The target was elongation factor 1-beta from Archaea, a nucleotide exchange factor in protein synthesis. Its binding site lay across several strands and their connecting loops, where a hydrophobic patch adjoined a run of acidic residues. The binder was a helical minibinder of 87 residues.

Target sequence, possibly a single domain of the protein: MAEVIITFKVMPEDIEVDLNKLEKEVKEFLNKHGEVGKTEREKIAFGLEAVVMIFVMDESKGSTDFIEDNIRNIDGVQSVEVTDVRRAIG

Starting binder sequence: SRKERLVEELIRLAKGFSARRLRKVLFAMIGEVFKNEPGVSDRIVRSLRRIIRGMSRRELVEAVEKQLREHPEEFSERFLVAAMQIN

Every structure and binding outcome here came from computation, not experiment.

In the starting model, target F46 projected from a loop and was surrounded by binder I30, V33 and F34 from helix 2, L48 from helix 3 and Q67 from helix 4. Helix 3 also ran along the target loop containing E13, D14 and I15. Each trial made a change to the current lead, initially the starting design, and was judged against it.

## Trial 1: E74D

Binder E74, in a loop, only grazed target I44. Variant E74D was predicted to be affinity-preserving. The shorter aspartate made no lasting contact, while binder Q67 lost its hydrogen bond to target F46 and binder H71 drew away from target A45. The glutamate had probably contributed little, though the contacts did not explain why the other losses were tolerated. The change was not kept.

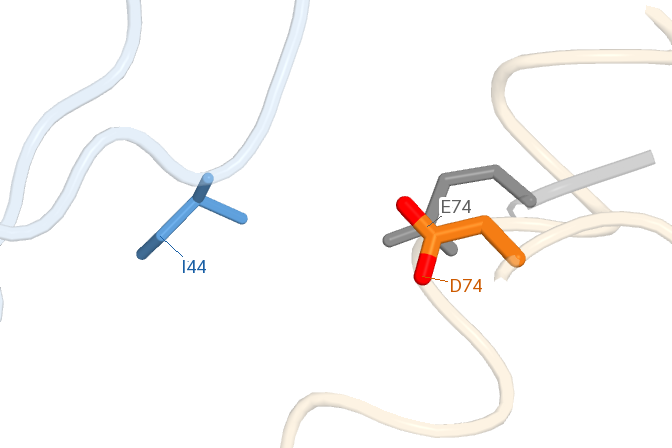
E74D beside target I44, with the old side chain in gray, the new one in orange and target residues in blue. Each close-up shows one of several predicted models, with close polar atoms joined by dashes; the text goes by what most predictions agree on, which may be fewer bonds.

## Trial 2: V33Y

Binder V33, on helix 2, rested against target A45 and F46. The calculations indicated that V33Y disfavored complex formation. No reliable bound arrangement emerged, so the tyrosine's contacts could not be read. A plausible inference was that its large ring did not fit so close to the target loop. Valine stayed.

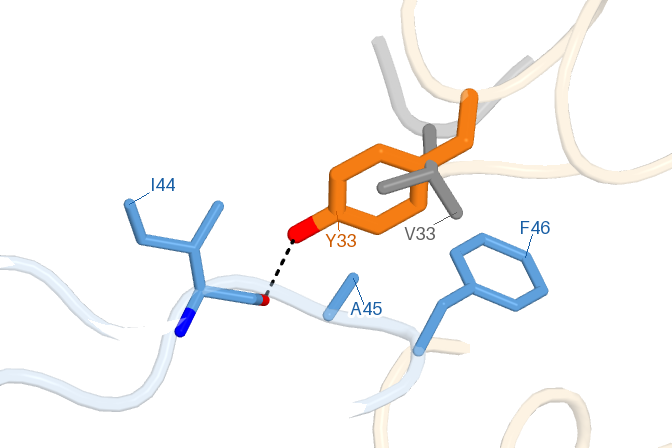
V33Y with target I44, A45 and F46.

## Trial 3: H71Q

Binder H71, a loop residue, lay against target A45. Variant H71Q, modelled against the target, showed essentially no change in affinity. Glutamine hydrogen-bonded to the backbone of target K43 and I44. Elsewhere, binder L26 reached target F46, binder F34 reached target A45 and binder E70 formed a salt bridge with target K43, while binder S41 left target Q78. The added contacts brought no net benefit, perhaps partly because polar groups must give up water before pairing. The current lead was unchanged.

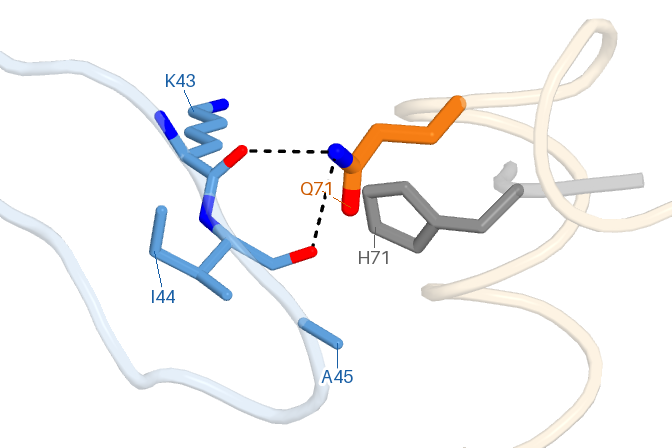
H71Q alongside target K43, I44 and A45.

## Trial 4: H71M

The same histidine, in contact with target A45, was replaced by flexible, nonpolar methionine. The H71M variant was predicted to bind about equally well. Methionine lay along target K43 and I44, suggesting that either a polar or a nonpolar side chain could serve if it reached this strand. Histidine was retained.

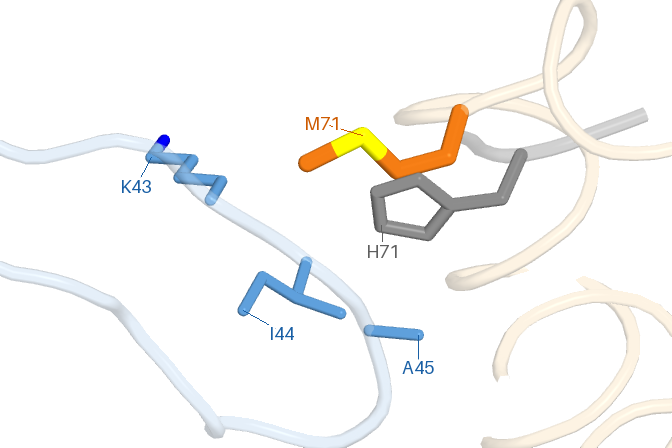
H71M with target K43, I44 and A45.

## Trial 5: R43N

Binder R43, on helix 3, formed a salt bridge with target E13 and leaned on target D14. For predicted binding, R43N was neutral. Asparagine only brushed those acidic residues, so the salt bridge appeared dispensable in this design, at least with a polar replacement. Ion pairs near solvent often yield little because water solvates the separated charges well. The change was not adopted.

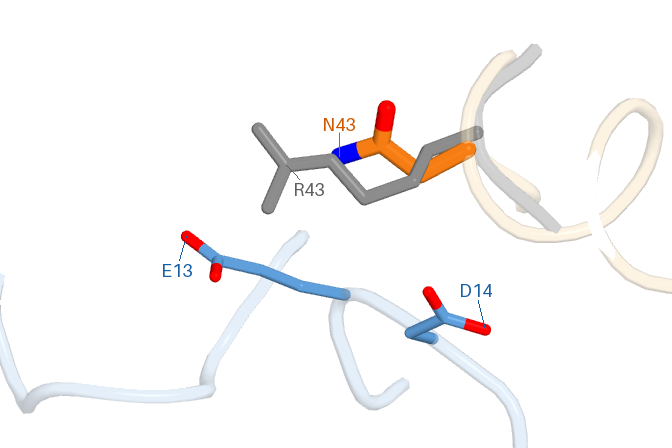
R43N near target E13 and D14.

## Trial 6: Q67I

Binder Q67, on helix 4, packed against target F46 and hydrogen-bonded to its backbone. With Q67I installed, the design was expected to be an inferior binder. The complex could not be modelled with confidence. An isoleucine side chain cannot form hydrogen bonds, so it may have left the target backbone without a polar partner. Glutamine remained.

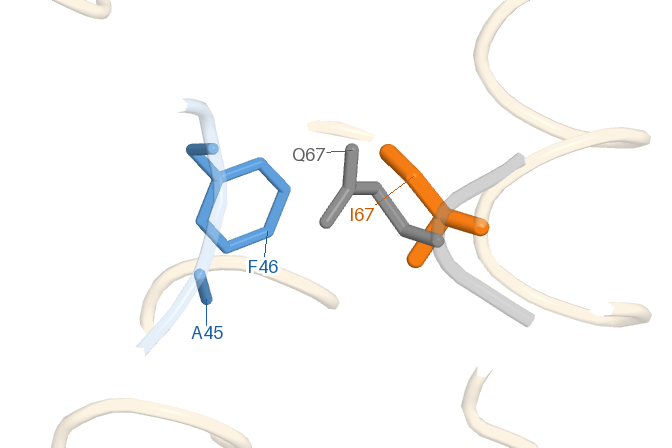
Q67I beside target A45 and F46.

## Trial 7: F34W

Binder F34, on helix 2, made hydrophobic contact with target F46 and L48. Variant F34W was classed by the prediction as affinity-lowering. Its placement on the target was uncertain. Tryptophan preserved the aromatic character, but its larger ring system may have overfilled a space suited to phenylalanine. The starting design remained the current lead.

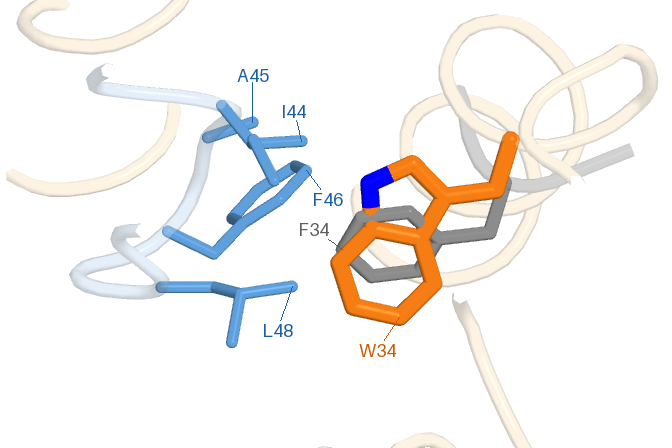
F34W with target I44, A45, F46 and L48.

## Trial 8: Q67N

Binder Q67, the hydrogen-bonding partner of the target F46 backbone, was shortened by one methylene group. The calculations indicated that Q67N favored complex formation. Asparagine kept both the hydrogen bond and the packing against target F46, so the contacts alone did not explain the gain. A shorter amide may have held the same interaction while giving up less conformational freedom. Read alongside Q67I, this suggested that the polar group mattered. Q67N was carried forward in the current lead.

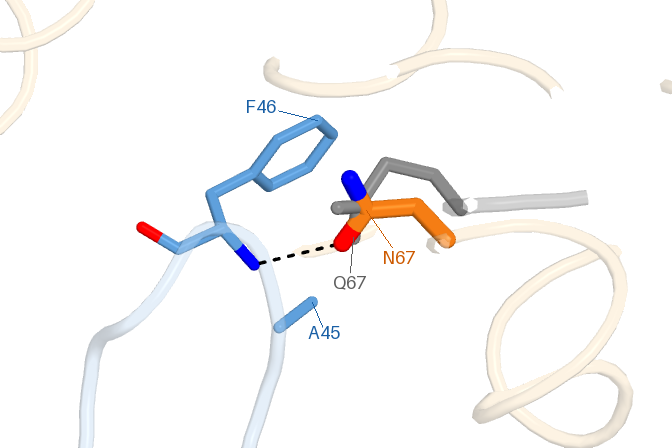
Q67N beside target A45 and F46.

## Trial 9: I51A

In the current lead, binder I51 on helix 3 touched target I15. Variant I51A, evaluated against the target, showed a loss in predicted affinity. Alanine made no persistent contact, and binder S47, a helical turn away, lost its hydrogen bond to target D14. The isoleucine probably both covered target I15 and helped seat helix 3 against that loop. It was retained.

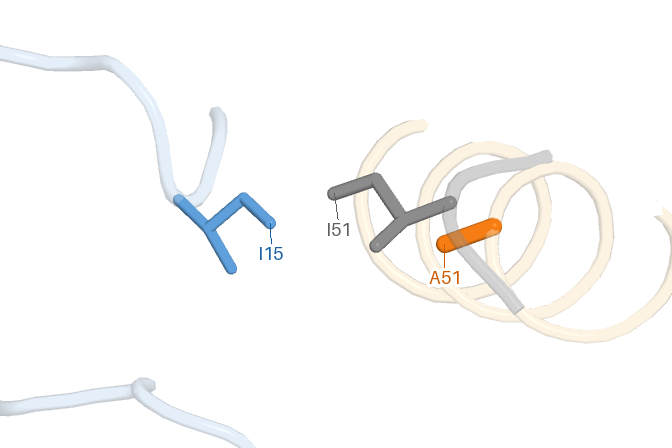
I51A near target I15.

## Trial 10: V33A

Binder V33, lying against target A45 and F46, was trimmed to alanine. The V33A variant was predicted to bind the target better. Alanine still touched target F46 but no longer touched A45. Together with the tyrosine result, this suggested a cramped position, where a methyl group let helix 2 sit more comfortably against the target. V33A joined Q67N in the current lead.

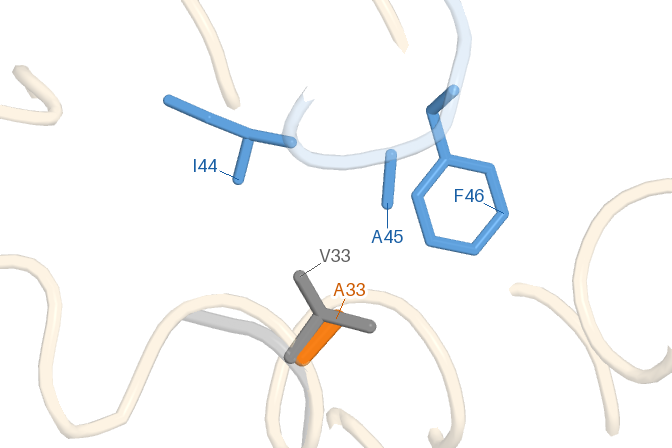
V33A with target I44, A45 and F46.

## Trial 11: I44V

The binder's own I44, on helix 3, contacted target E13, D14 and L48. For modelled binding, I44V was beneficial. Valine kept the contacts with target D14 and L48 and gave up E13. Binder V40 now reached target L48, while binder R43 lost a salt bridge it had been making with target D14. Removing a methyl group may have let the neighboring binder loop settle against the hydrophobic patch. The current lead became V33A+I44V+Q67N.

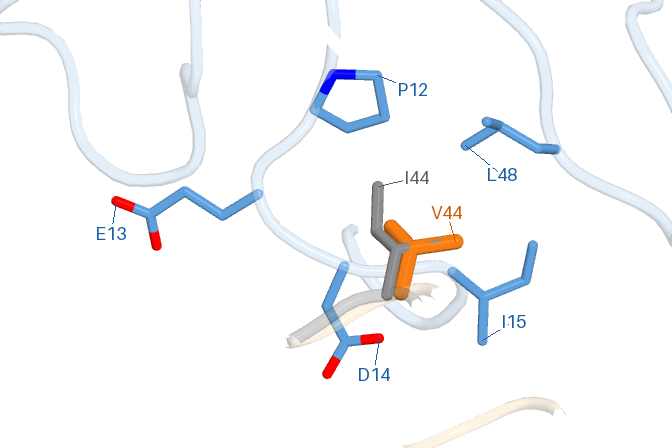
Binder I44V among target P12, E13, D14, I15 and L48.

## Trial 12: S41K

Binder S41, in the loop before helix 3, hydrogen-bonded to the backbone of target E13 and touched target Q78. With S41K installed, the design was predicted to be a far inferior binder, and no trustworthy docked structure was obtained. Serine places its hydroxyl very close to its own main chain. Lysine probably could neither reproduce that short-range bond nor fit the space, however attractive its charge looked beside an acidic loop. Serine stayed.

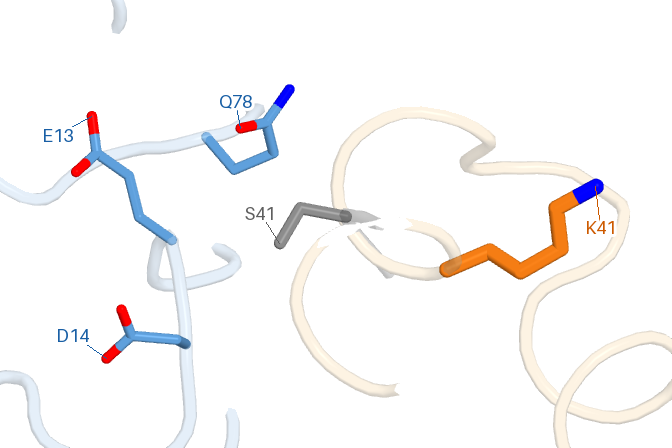
S41K with target E13, D14 and Q78.

## Trial 13: R43I

Binder R43 still paired with target E13 and rested on target D14. Variant R43I was predicted to be strongly affinity-lowering. Isoleucine made only glancing contact with target D14, and binder R50 lost its salt bridge with target E16.

Loss of the arginine's charge seemed an incomplete explanation, since asparagine had been tolerated, although in an earlier design. A branched hydrophobic side chain may have suited these acidic surroundings poorly or shifted helix 3. The change was discarded.

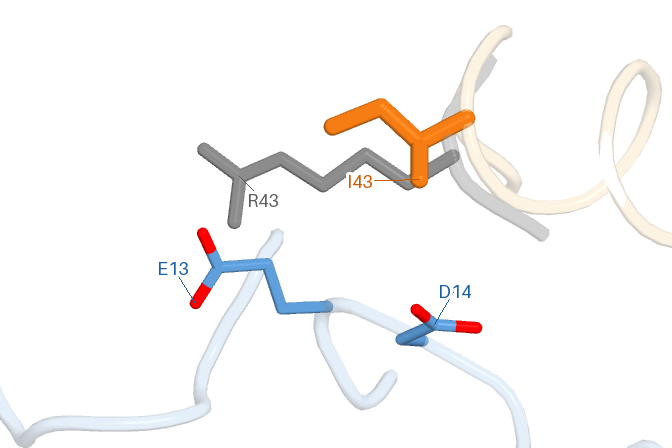
R43I near target E13 and D14.

## Trial 14: S47R

Binder S47, on helix 3, hydrogen-bonded to target D14. The calculations indicated that S47R disfavored complex formation. Arginine formed salt bridges with target D14 and E16 and lay against target I15 and E16, while binder E74 gained contact with target I44. However, binder R50 lost its pairing with target E16. The new arginine may have displaced an existing partner while sacrificing a compact hydrogen bond, so that an interface richer in contacts fared worse. Serine was kept.

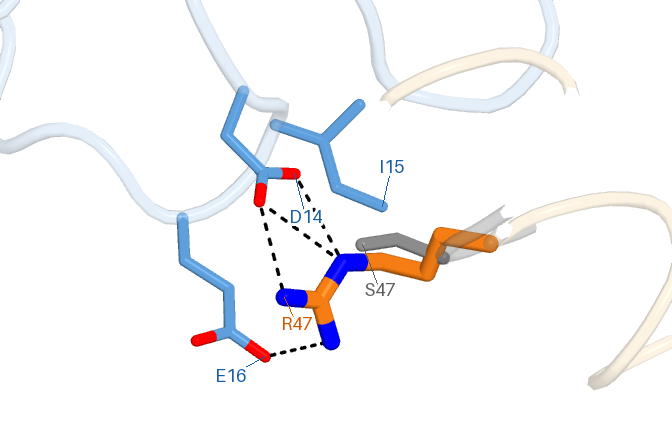
S47R alongside target D14, I15 and E16.

## Trial 15: L48V

Binder L48, on helix 3, spanned target I15 and F46. Variant L48V, modelled against the target, showed about the same affinity. Valine reached both residues, suggesting some latitude in the size of this hydrophobic side chain. The salt bridge between binder R50 and target E16 disappeared here too, so its loss alone was unlikely to explain the R43I and S47R results. The current lead kept leucine.

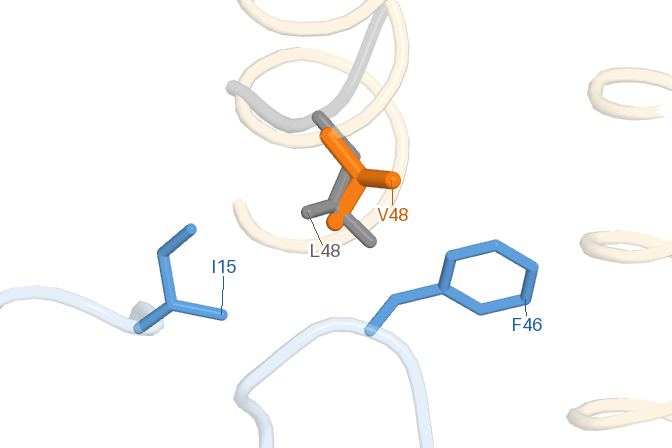
Binder L48V with target I15 and F46.

## Trial 16: H71A

In the current lead, binder H71 lay along target K43, I44 and A45 and hydrogen-bonded to the backbone of target I44. The H71A variant was expected to bind far worse. Alanine had no stable hold on the target. Binder F34 also lost contact with target I44, and binder E37 lost both a salt bridge with target K9 and an unfavorable approach to target E42.

Glutamine and methionine, tolerated in the starting design, had both reached the target strand. The likely requirement was therefore a side chain long enough to brace this edge of the interface. Histidine stayed.

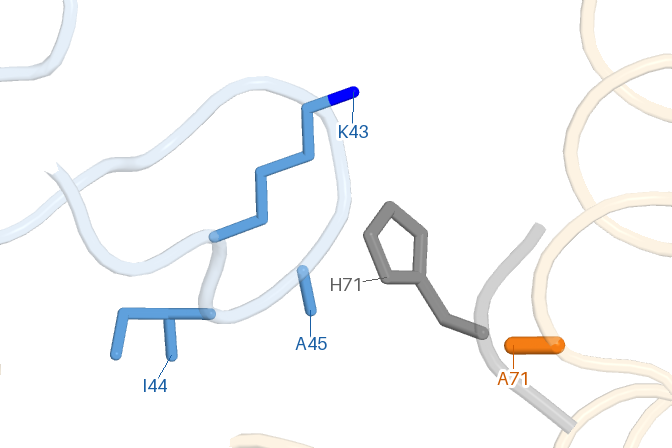
H71A beside target K43, I44 and A45.

## Trial 17: E74R

Binder E74, the loop residue that only skimmed target I44, had its charge reversed. For predicted binding, E74R was beneficial. Arginine formed a salt bridge with target E42, hydrogen-bonded to the backbone of target I44 and packed against that residue. Whereas aspartate had kept the negative charge and made no difference, a long, positive side chain apparently turned a marginal position into a useful one. E74R was carried forward.

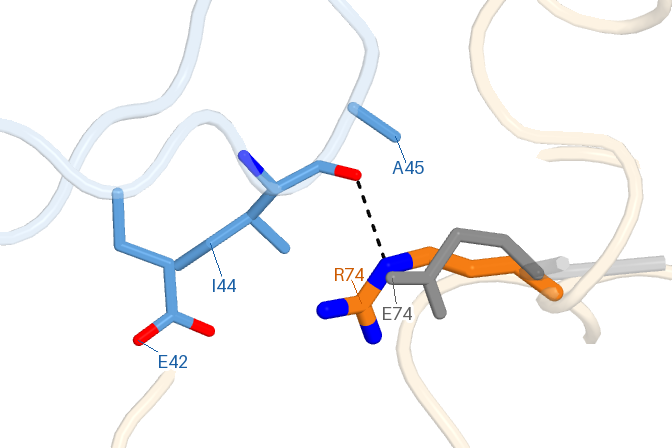
E74R with target E42, I44 and A45.

## The resulting design and the target's preferences

The best design overall was V33A+I44V+Q67N+E74R. It was predicted to bind far better than the starting design, and its interface was modelled with confidence.

Final binder sequence: SRKERLVEELIRLAKGFSARRLRKVLFAMIGEAFKNEPGVSDRVVRSLRRIIRGMSRRELVEAVEKNLREHPERFSERFLVAAMQIN

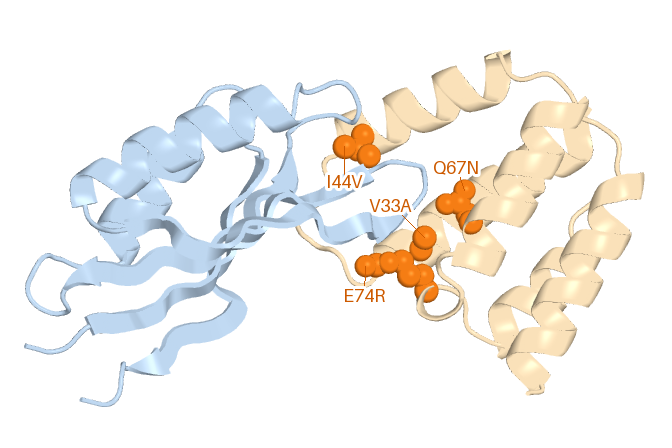
The whole final complex, with the target in pale blue, the binder in pale orange and the side chains changed by V33A+I44V+Q67N+E74R as orange spheres.

The predictions favored a closely fitted hydrophobic cradle for target F46, built from binder M29, I30, A33 and L48, with binder F34, V40 and V44 covering target L48. Smaller side chains did best at binder positions 33 and 44, position 48 accepted leucine or valine, and position 51 preferred isoleucine to alanine. Added bulk, as tyrosine at 33 or tryptophan at 34, was disfavored.

Around that core, the predictions favored short polar side chains: binder N67 at the target F46 backbone, binder S41 at the target E13 backbone and binder S47 at target D14. Along the target strand from E42 to A45, they favored reach, supplied by binder H71 and a positively charged R74. The changes to avoid were truncating binder position 71, placing isoleucine at the polar positions 43 or 67, and exchanging the serines at 41 or 47 for long basic residues, even with acidic target residues nearby.